User: What chemical problem does this site on the Cellulomonas methylated-DNA--protein-cysteine methyltransferase pose for a minibinder?

Target: MTVRVLATRPDGPTVHTEVGSPMGAVTLIGVGEVLTGLLLPATRERNVTAAGAYGPRDDTALTAARTQLTEYLTGERSDFDLDVHLVGSAFQVRVWEGLLRIPYGQTWSYGELAADIGYDPRTSSRAVGAANGANRIAVVVPCHRVIGANGTLTGFAAGIERKRFLLDLERPPVPAESTLF

Starting binder: MISVFDFFSLLFSLAPEFDEEDRRKLMSYYKEFGRLYKENGKKEEFTPEMEKLREKFLKFVEEYRKRKAQ

Modelled complex:
Amino acid sequence: MTVRVLATRPDGPTVHTEVGSPMGAVTLIGVGEVLTGLLLPATRERNVTAAGAYGPRDDTALTAARTQLTEYLTGERSDFDLDVHLVGSAFQVRVWEGLLRIPYGQTWSYGELAADIGYDPRTSSRAVGAANGANRIAVVVPCHRVIGANGTLTGFAAGIERKRFLLDLERPPVPAESTLF
Amino acid sequence: MISVFDFFSLLFSLAPEFDEEDRRKLMSYYKEFGRLYKENGKKEEFTPEMEKLREKFLKFVEEYRKRKAQ
């Protein structure tokens, strides 16, 4: 696995940087090169997420994450080679670690994720969905790869359109030349 | 004058308009454009190849919209 989950927060100040993307500006949060947050452009409600948790802006930090996110969003990269630190409840962290097992270009249902982490799909899918929606490191921790059992695209904090875009990006391409001429 | 980044953003903004099969075709244009962008050293200026792809894409969008207007 190329995404490495660090058990403890590394020493140093939390900082943030911003990366332009086709979906709008993305906020990266972390300590040195360790990623602790990745926020896709948000609605007004998501913009009230603890702003103090961003730290000051430092464009010299998180350089690997900035480069790799840009490569992912332009279709050049399918896997991340990054250190992350997950901040959440024990249940949330368990769900988020489960997300990292979903391969690029694949999707699981909420029930499949529940089963993967040792919970009964019939009784735990709603709680798993809530934890999935609380993911702090979008894209790199691939919460977009979990969908409803009937294929519905619910439970993504950045909105259904961004979830759909990420899923489409991860599908194998149809050669543009062969489909049009 | 539209930049390379503006074109990526345009394709993102158009995706909701398409059904699943034609979104796959749209994403193929997106990825081919990304390949040309990387091949050109990630410069903001369109190369002739990128302009040709942009023209093909715009024609694809026009033809899609005509089919859906029937």

Expert: The site mixes greasy and charged groups. The target's P22, M23, F165 and L169 offer nonpolar surface, close to E161, R164, D168, R171 and exposed loop backbone. A binder has to cover the former without stranding the latter away from water or a partner. All structures and binding outcomes here are computed, not measured.

User: What happens when the binder takes F5R and F8M?

Expert: The variant ranks far lower. In the starting design, these first-helix rings cover a target loop, F5 against G20 and S21, and F8 against P22 and the nearby helix residue T74. The variant has no reliable placement, so lost aromatic packing is only a possible cause.

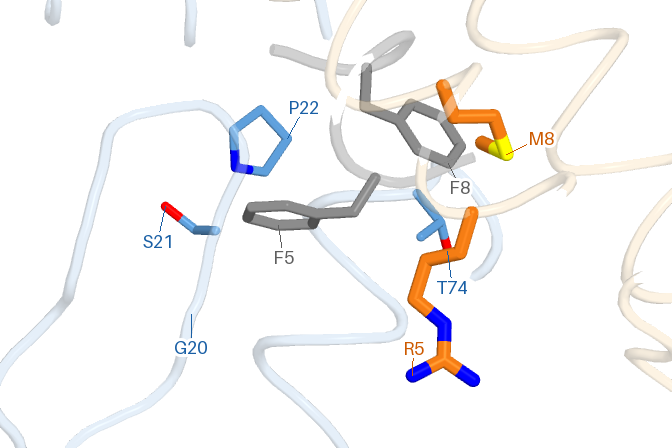
F5R and F8M near target G20, S21, P22 and T74, with old side chains gray, new ones orange and target residues blue. The close-ups each come from a single predicted structure, whose polar contacts are dashed; the description keeps to bonds found in a majority of the models.

User: And K25R, G34V and Y37W, in the second helix?

Expert: They give a predicted gain and are carried forward. V34 packs against the target's T74, which glycine only grazed, so added nonpolar bulk may fill a gap. W37 just brushes T74, while R25 gives up lysine's contact with target T179. Smaller contacts shift elsewhere, and no mutation can be credited alone.

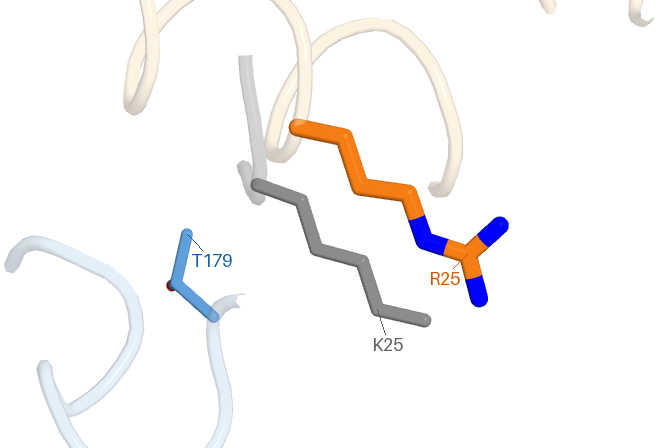
K25R shown with target T179.

User: What about E20D with M27E?

Expert: The pair is predicted to destabilize the complex severely, leaving the pose uncertain. Binder E20 forms a salt bridge with target R171, and M27 lies across target F165, D168 and L169. Glutamate there would put a negative charge against nonpolar groups and another acid, a plausible penalty.

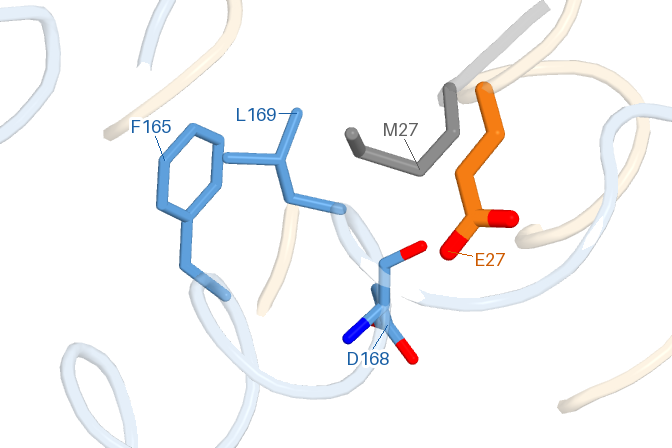
M27E near target F165, D168 and L169, with the variant laid onto the earlier design's pose.

User: How do E20M, K31I and K56Y compare?

Expert: They rank about level with the best design so far, which stays. The binder sits differently, however. M20 loses the bridge to target R171. I31 trades lysine's starting hydrogen bonds to the target backbone for packing on F165, D168 and L169, and Y56 reaches target F181. New packing may offset the lost polar contacts.

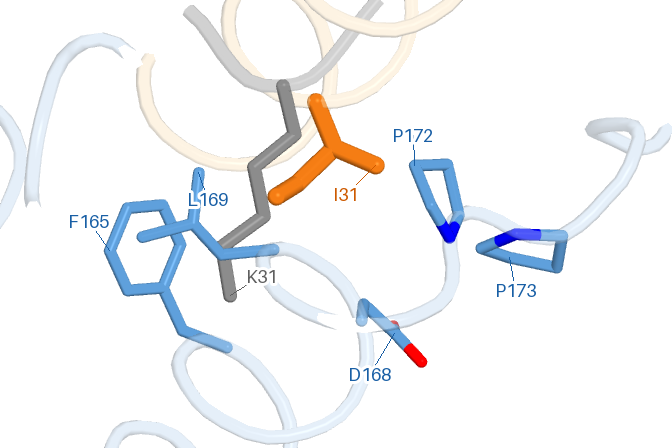
K31I near target F165, D168, L169, P172 and P173, with the old binder laid onto the new pose.

User: Suppose the mutations are P16L and L53Y.

Expert: That variant is predicted to bind more weakly. Binder P16 rests on target E161, and L53, in the third helix, on target F181. Both replacements are bulkier and may fit poorly, but the modelled arrangement is too doubtful to tell.

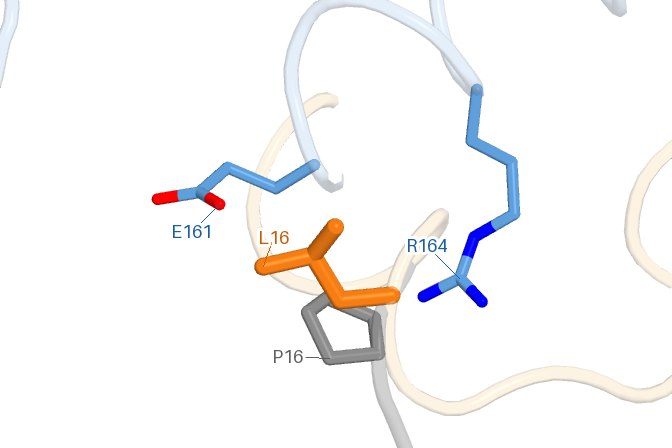
P16L beside target E161 and R164.

User: What do F5L, M27Q and Y29L do?

Expert: They bring a large predicted loss, with no dependable pose. Binder F5 covers the target's G20 to P22, and Y29 meets target F181, so two contacting rings disappear. Glutamine also makes position 27 polar, which may suit target F165 and L169 poorly even without a charge.

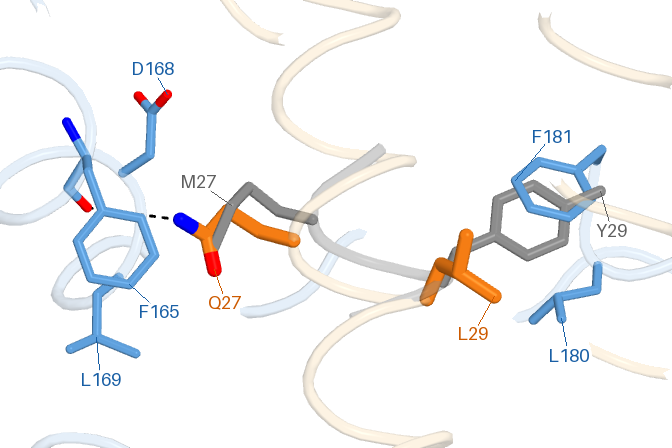
M27Q and Y29L with target F165, D168, L169, L180 and F181.

User: And F5Q together with E20D?

Expert: This pair is predicted to improve binding and joins the best design so far. Q5 replaces the ring's packing with a hydrogen bond to the backbone of target S21, a natural partner for an amide. D20, though shorter, keeps the salt bridge to target R171. Since aspartate is tolerated here, M27E becomes the likelier cause of that earlier loss.

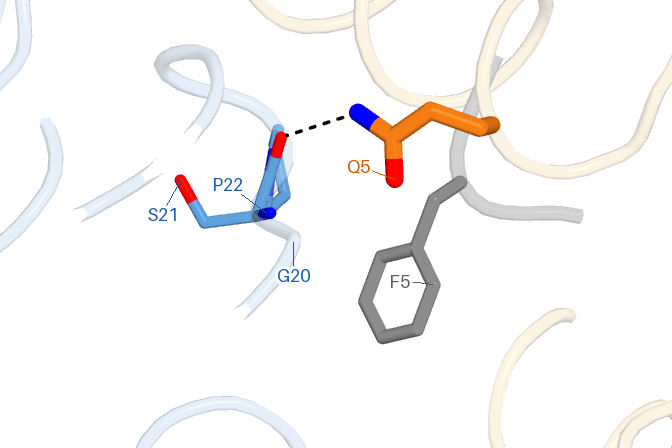
F5Q against target G20, S21 and P22.

User: What comes of Q5F, F8M and P16A?

Expert: The design ranks much lower, and the binder cannot be placed with confidence. The mutations remove the amide that bonds to target S21, the ring on target P22 and the proline on target E161. F8M now appears in two large losses, suggesting that the ring matters, though it never changes alone.

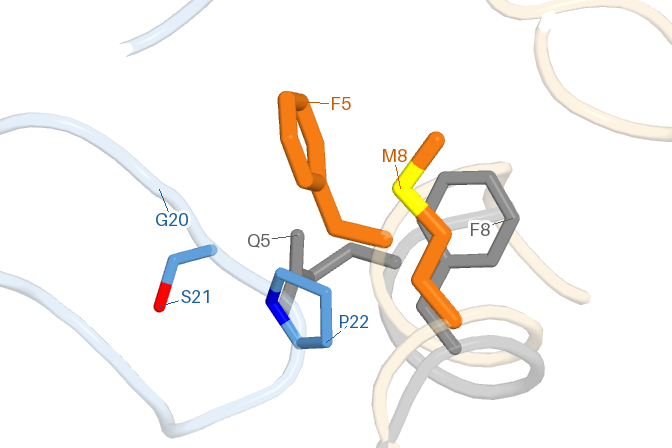
Q5F and F8M beside target G20, S21 and P22.

User: How about P16I, R24H and K38L?

Expert: These are predicted to impair binding. I16 still touches target E161. H24 keeps arginine's hydrogen bond to the backbone of target P172 and adds one to R171. L38, however, exchanges a salt bridge with target E76 for packing on T70 and T74, and binder F12 loses target E161 and R162. The weakened F12 packing could outweigh the additions.

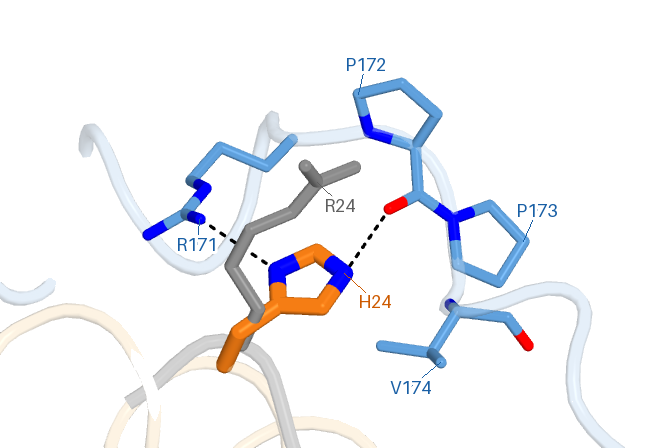
R24H with target R171, P172, P173 and V174.

User: What is the effect of S28A, K38A and K42E?

Expert: The variant is predicted to bind more tightly, so all three are kept. A28 gives up serine's hydrogen bond to the backbone of target V174 and packs on E177. A38 drops the bridge to target E76, which therefore looks dispensable. E42, in a binder loop, hydrogen-bonds to the backbone of target G20. Binder F8 also gains target S21, and K31 gains T74 and G75, so the benefit may reflect a broader resettling.

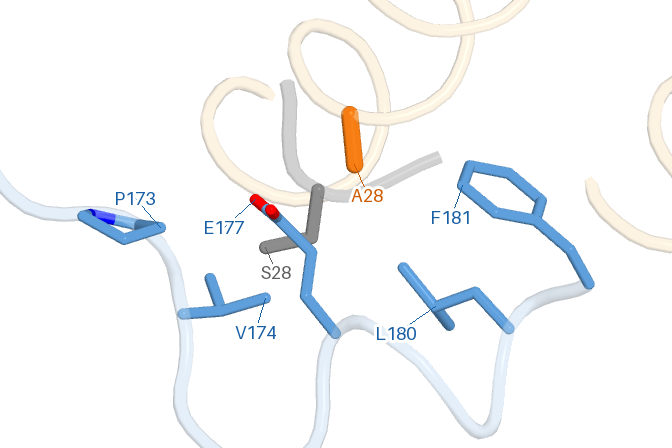
S28A near target P173, V174, E177, L180 and F181.

User: And D6E, R24Q and F46M?

Expert: A steep predicted loss follows. Binder positions 6 and 46 make no lasting target contact before or after. Q24 still lies against target R171 and V174 but lacks the hydrogen bond to P172, and binder E42 loses its bond to target G20. Those backbone bonds may be worth more than relieving the repulsion between binder R24 and target R171.

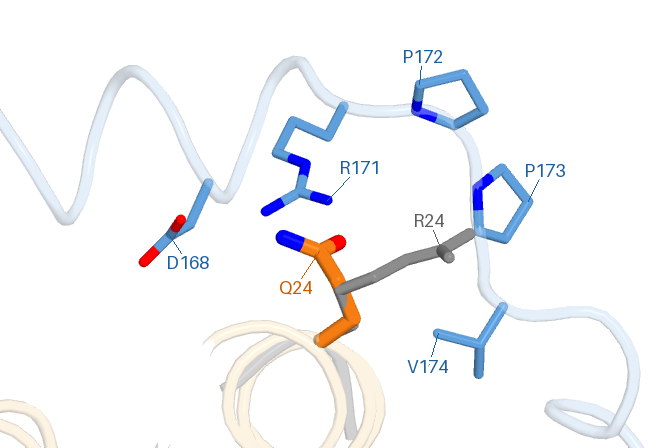
R24Q with target D168, R171, P172, P173 and V174.

User: What if R24Q comes with L11Y and M50Q?

Expert: This combination ranks far lower, and its docking is unresolved. Binder L11 and M50 have no steady target contacts, though changing them could disturb the binder's own packing. The repeated R24Q again points to arginine's reach toward the target's P172 backbone, without isolating it.

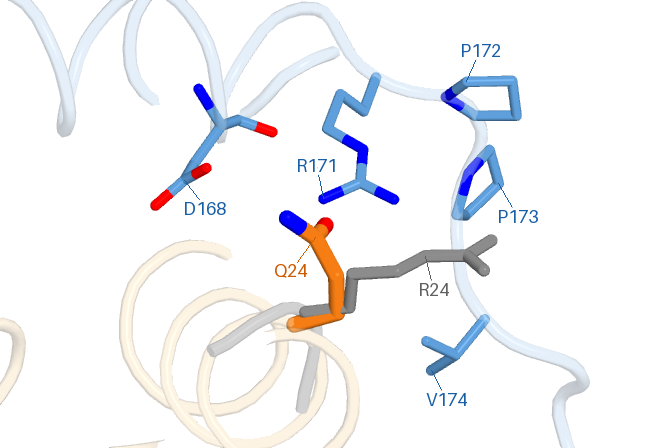
R24Q near target D168, R171, P172, P173 and V174.

User: How do D6E, A28E and Y29L fare?

Expert: They are predicted to impair binding greatly, and no trustworthy pose emerges. Position 28 sits against target E177, where another acid might be repelled. Y29L again removes the ring that meets target F181, while binder D6 has no steady contact to lose.

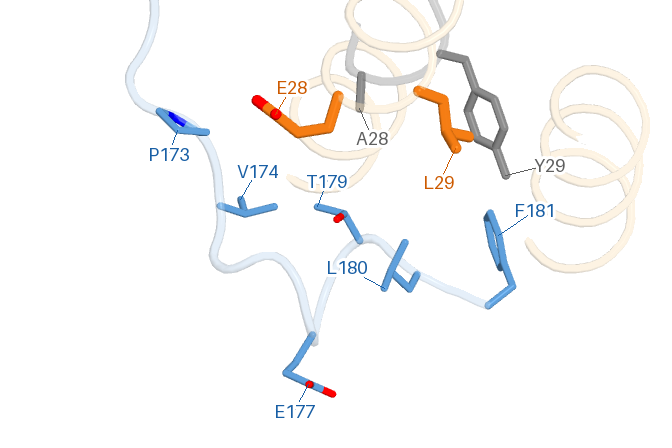
A28E and Y29L with target P173, V174, E177, T179, L180 and F181.

User: What about R23N, K31H and K56R?

Expert: The complex is predicted to be far less stable, with the binder's position unclear. Binder R23 bridges target E161 and D168, which short, neutral asparagine cannot do, making it a reasonable suspect. Binder K31's packing on target T74 and G75, and K56's on F181, may suffer too.

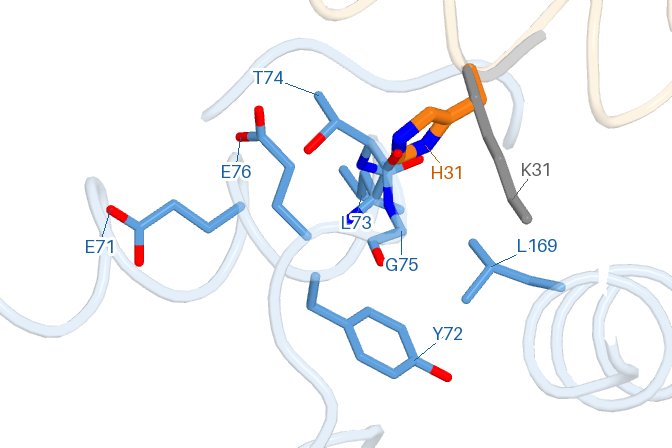
K31H near target residues E71 through E76 and L169, with the variant laid onto the earlier design's pose.

User: And A28E with F33M?

Expert: The result is a large predicted loss. E28 leaves target E177 for P173 and V174, even bonding to the V174 backbone. Position 33 has no steady target contact either way. Despite some gains elsewhere, binder F8 loses target S21, and F12 loses E161 and R162. Either mutation might shift the first helix, but the contacts do not establish the cause.

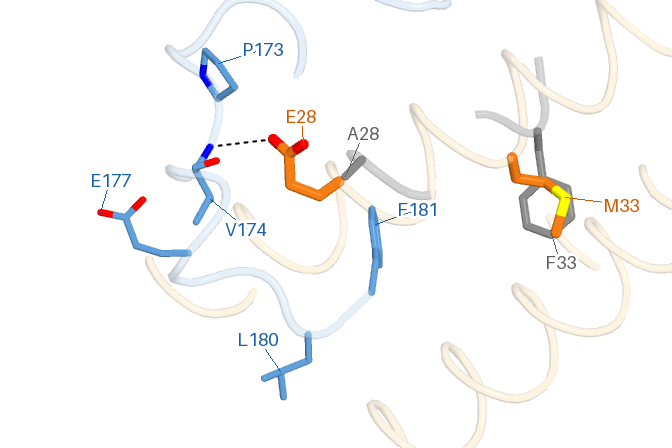
A28E near target P173, V174, E177, L180 and F181.

User: Which design is best overall?

Expert: The one combining F5Q, E20D, K25R, S28A, G34V, Y37W, K38A and K42E. It ranks far higher than the start, and its predicted interface is confident.

Final binder: MISVQDFFSLLFSLAPEFDDEDRRRLMAYYKEFVRLWAENGEKEEFTPEMEKLREKFLKFVEEYRKRKAQ

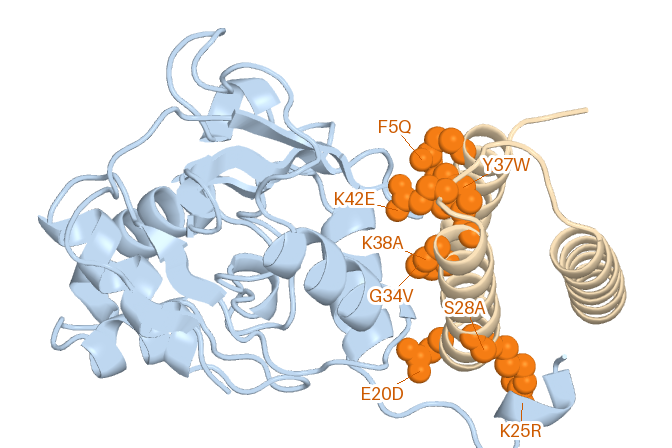
The final complex, with the target pale blue, the binder pale orange and side chains that differ from the start as orange spheres.

User: So what does this target want from a binder?

Expert: The predictions favor a nonpolar center, with binder F8, F12, M27, Y30 and V34 covering target P22, M23, T74, F165 and L169, and binder Y29 and L53 meeting target F181. Around it, they favor matched charges: arginine at 23 for target E161 and D168, and an acid at 20 for target R171. Binder Q5, R24 and E42 suit the target's loops, bonding to the backbone at S21, P172 and G20. Small alanine at 28 and proline at 16 complete the fit.

The predictions argue against a polar residue at 27, an acid at 28, losing the rings at 8 or 29, and shortening the arginines at 23 or 24. Because every variant changes several positions, each of these preferences remains an inference.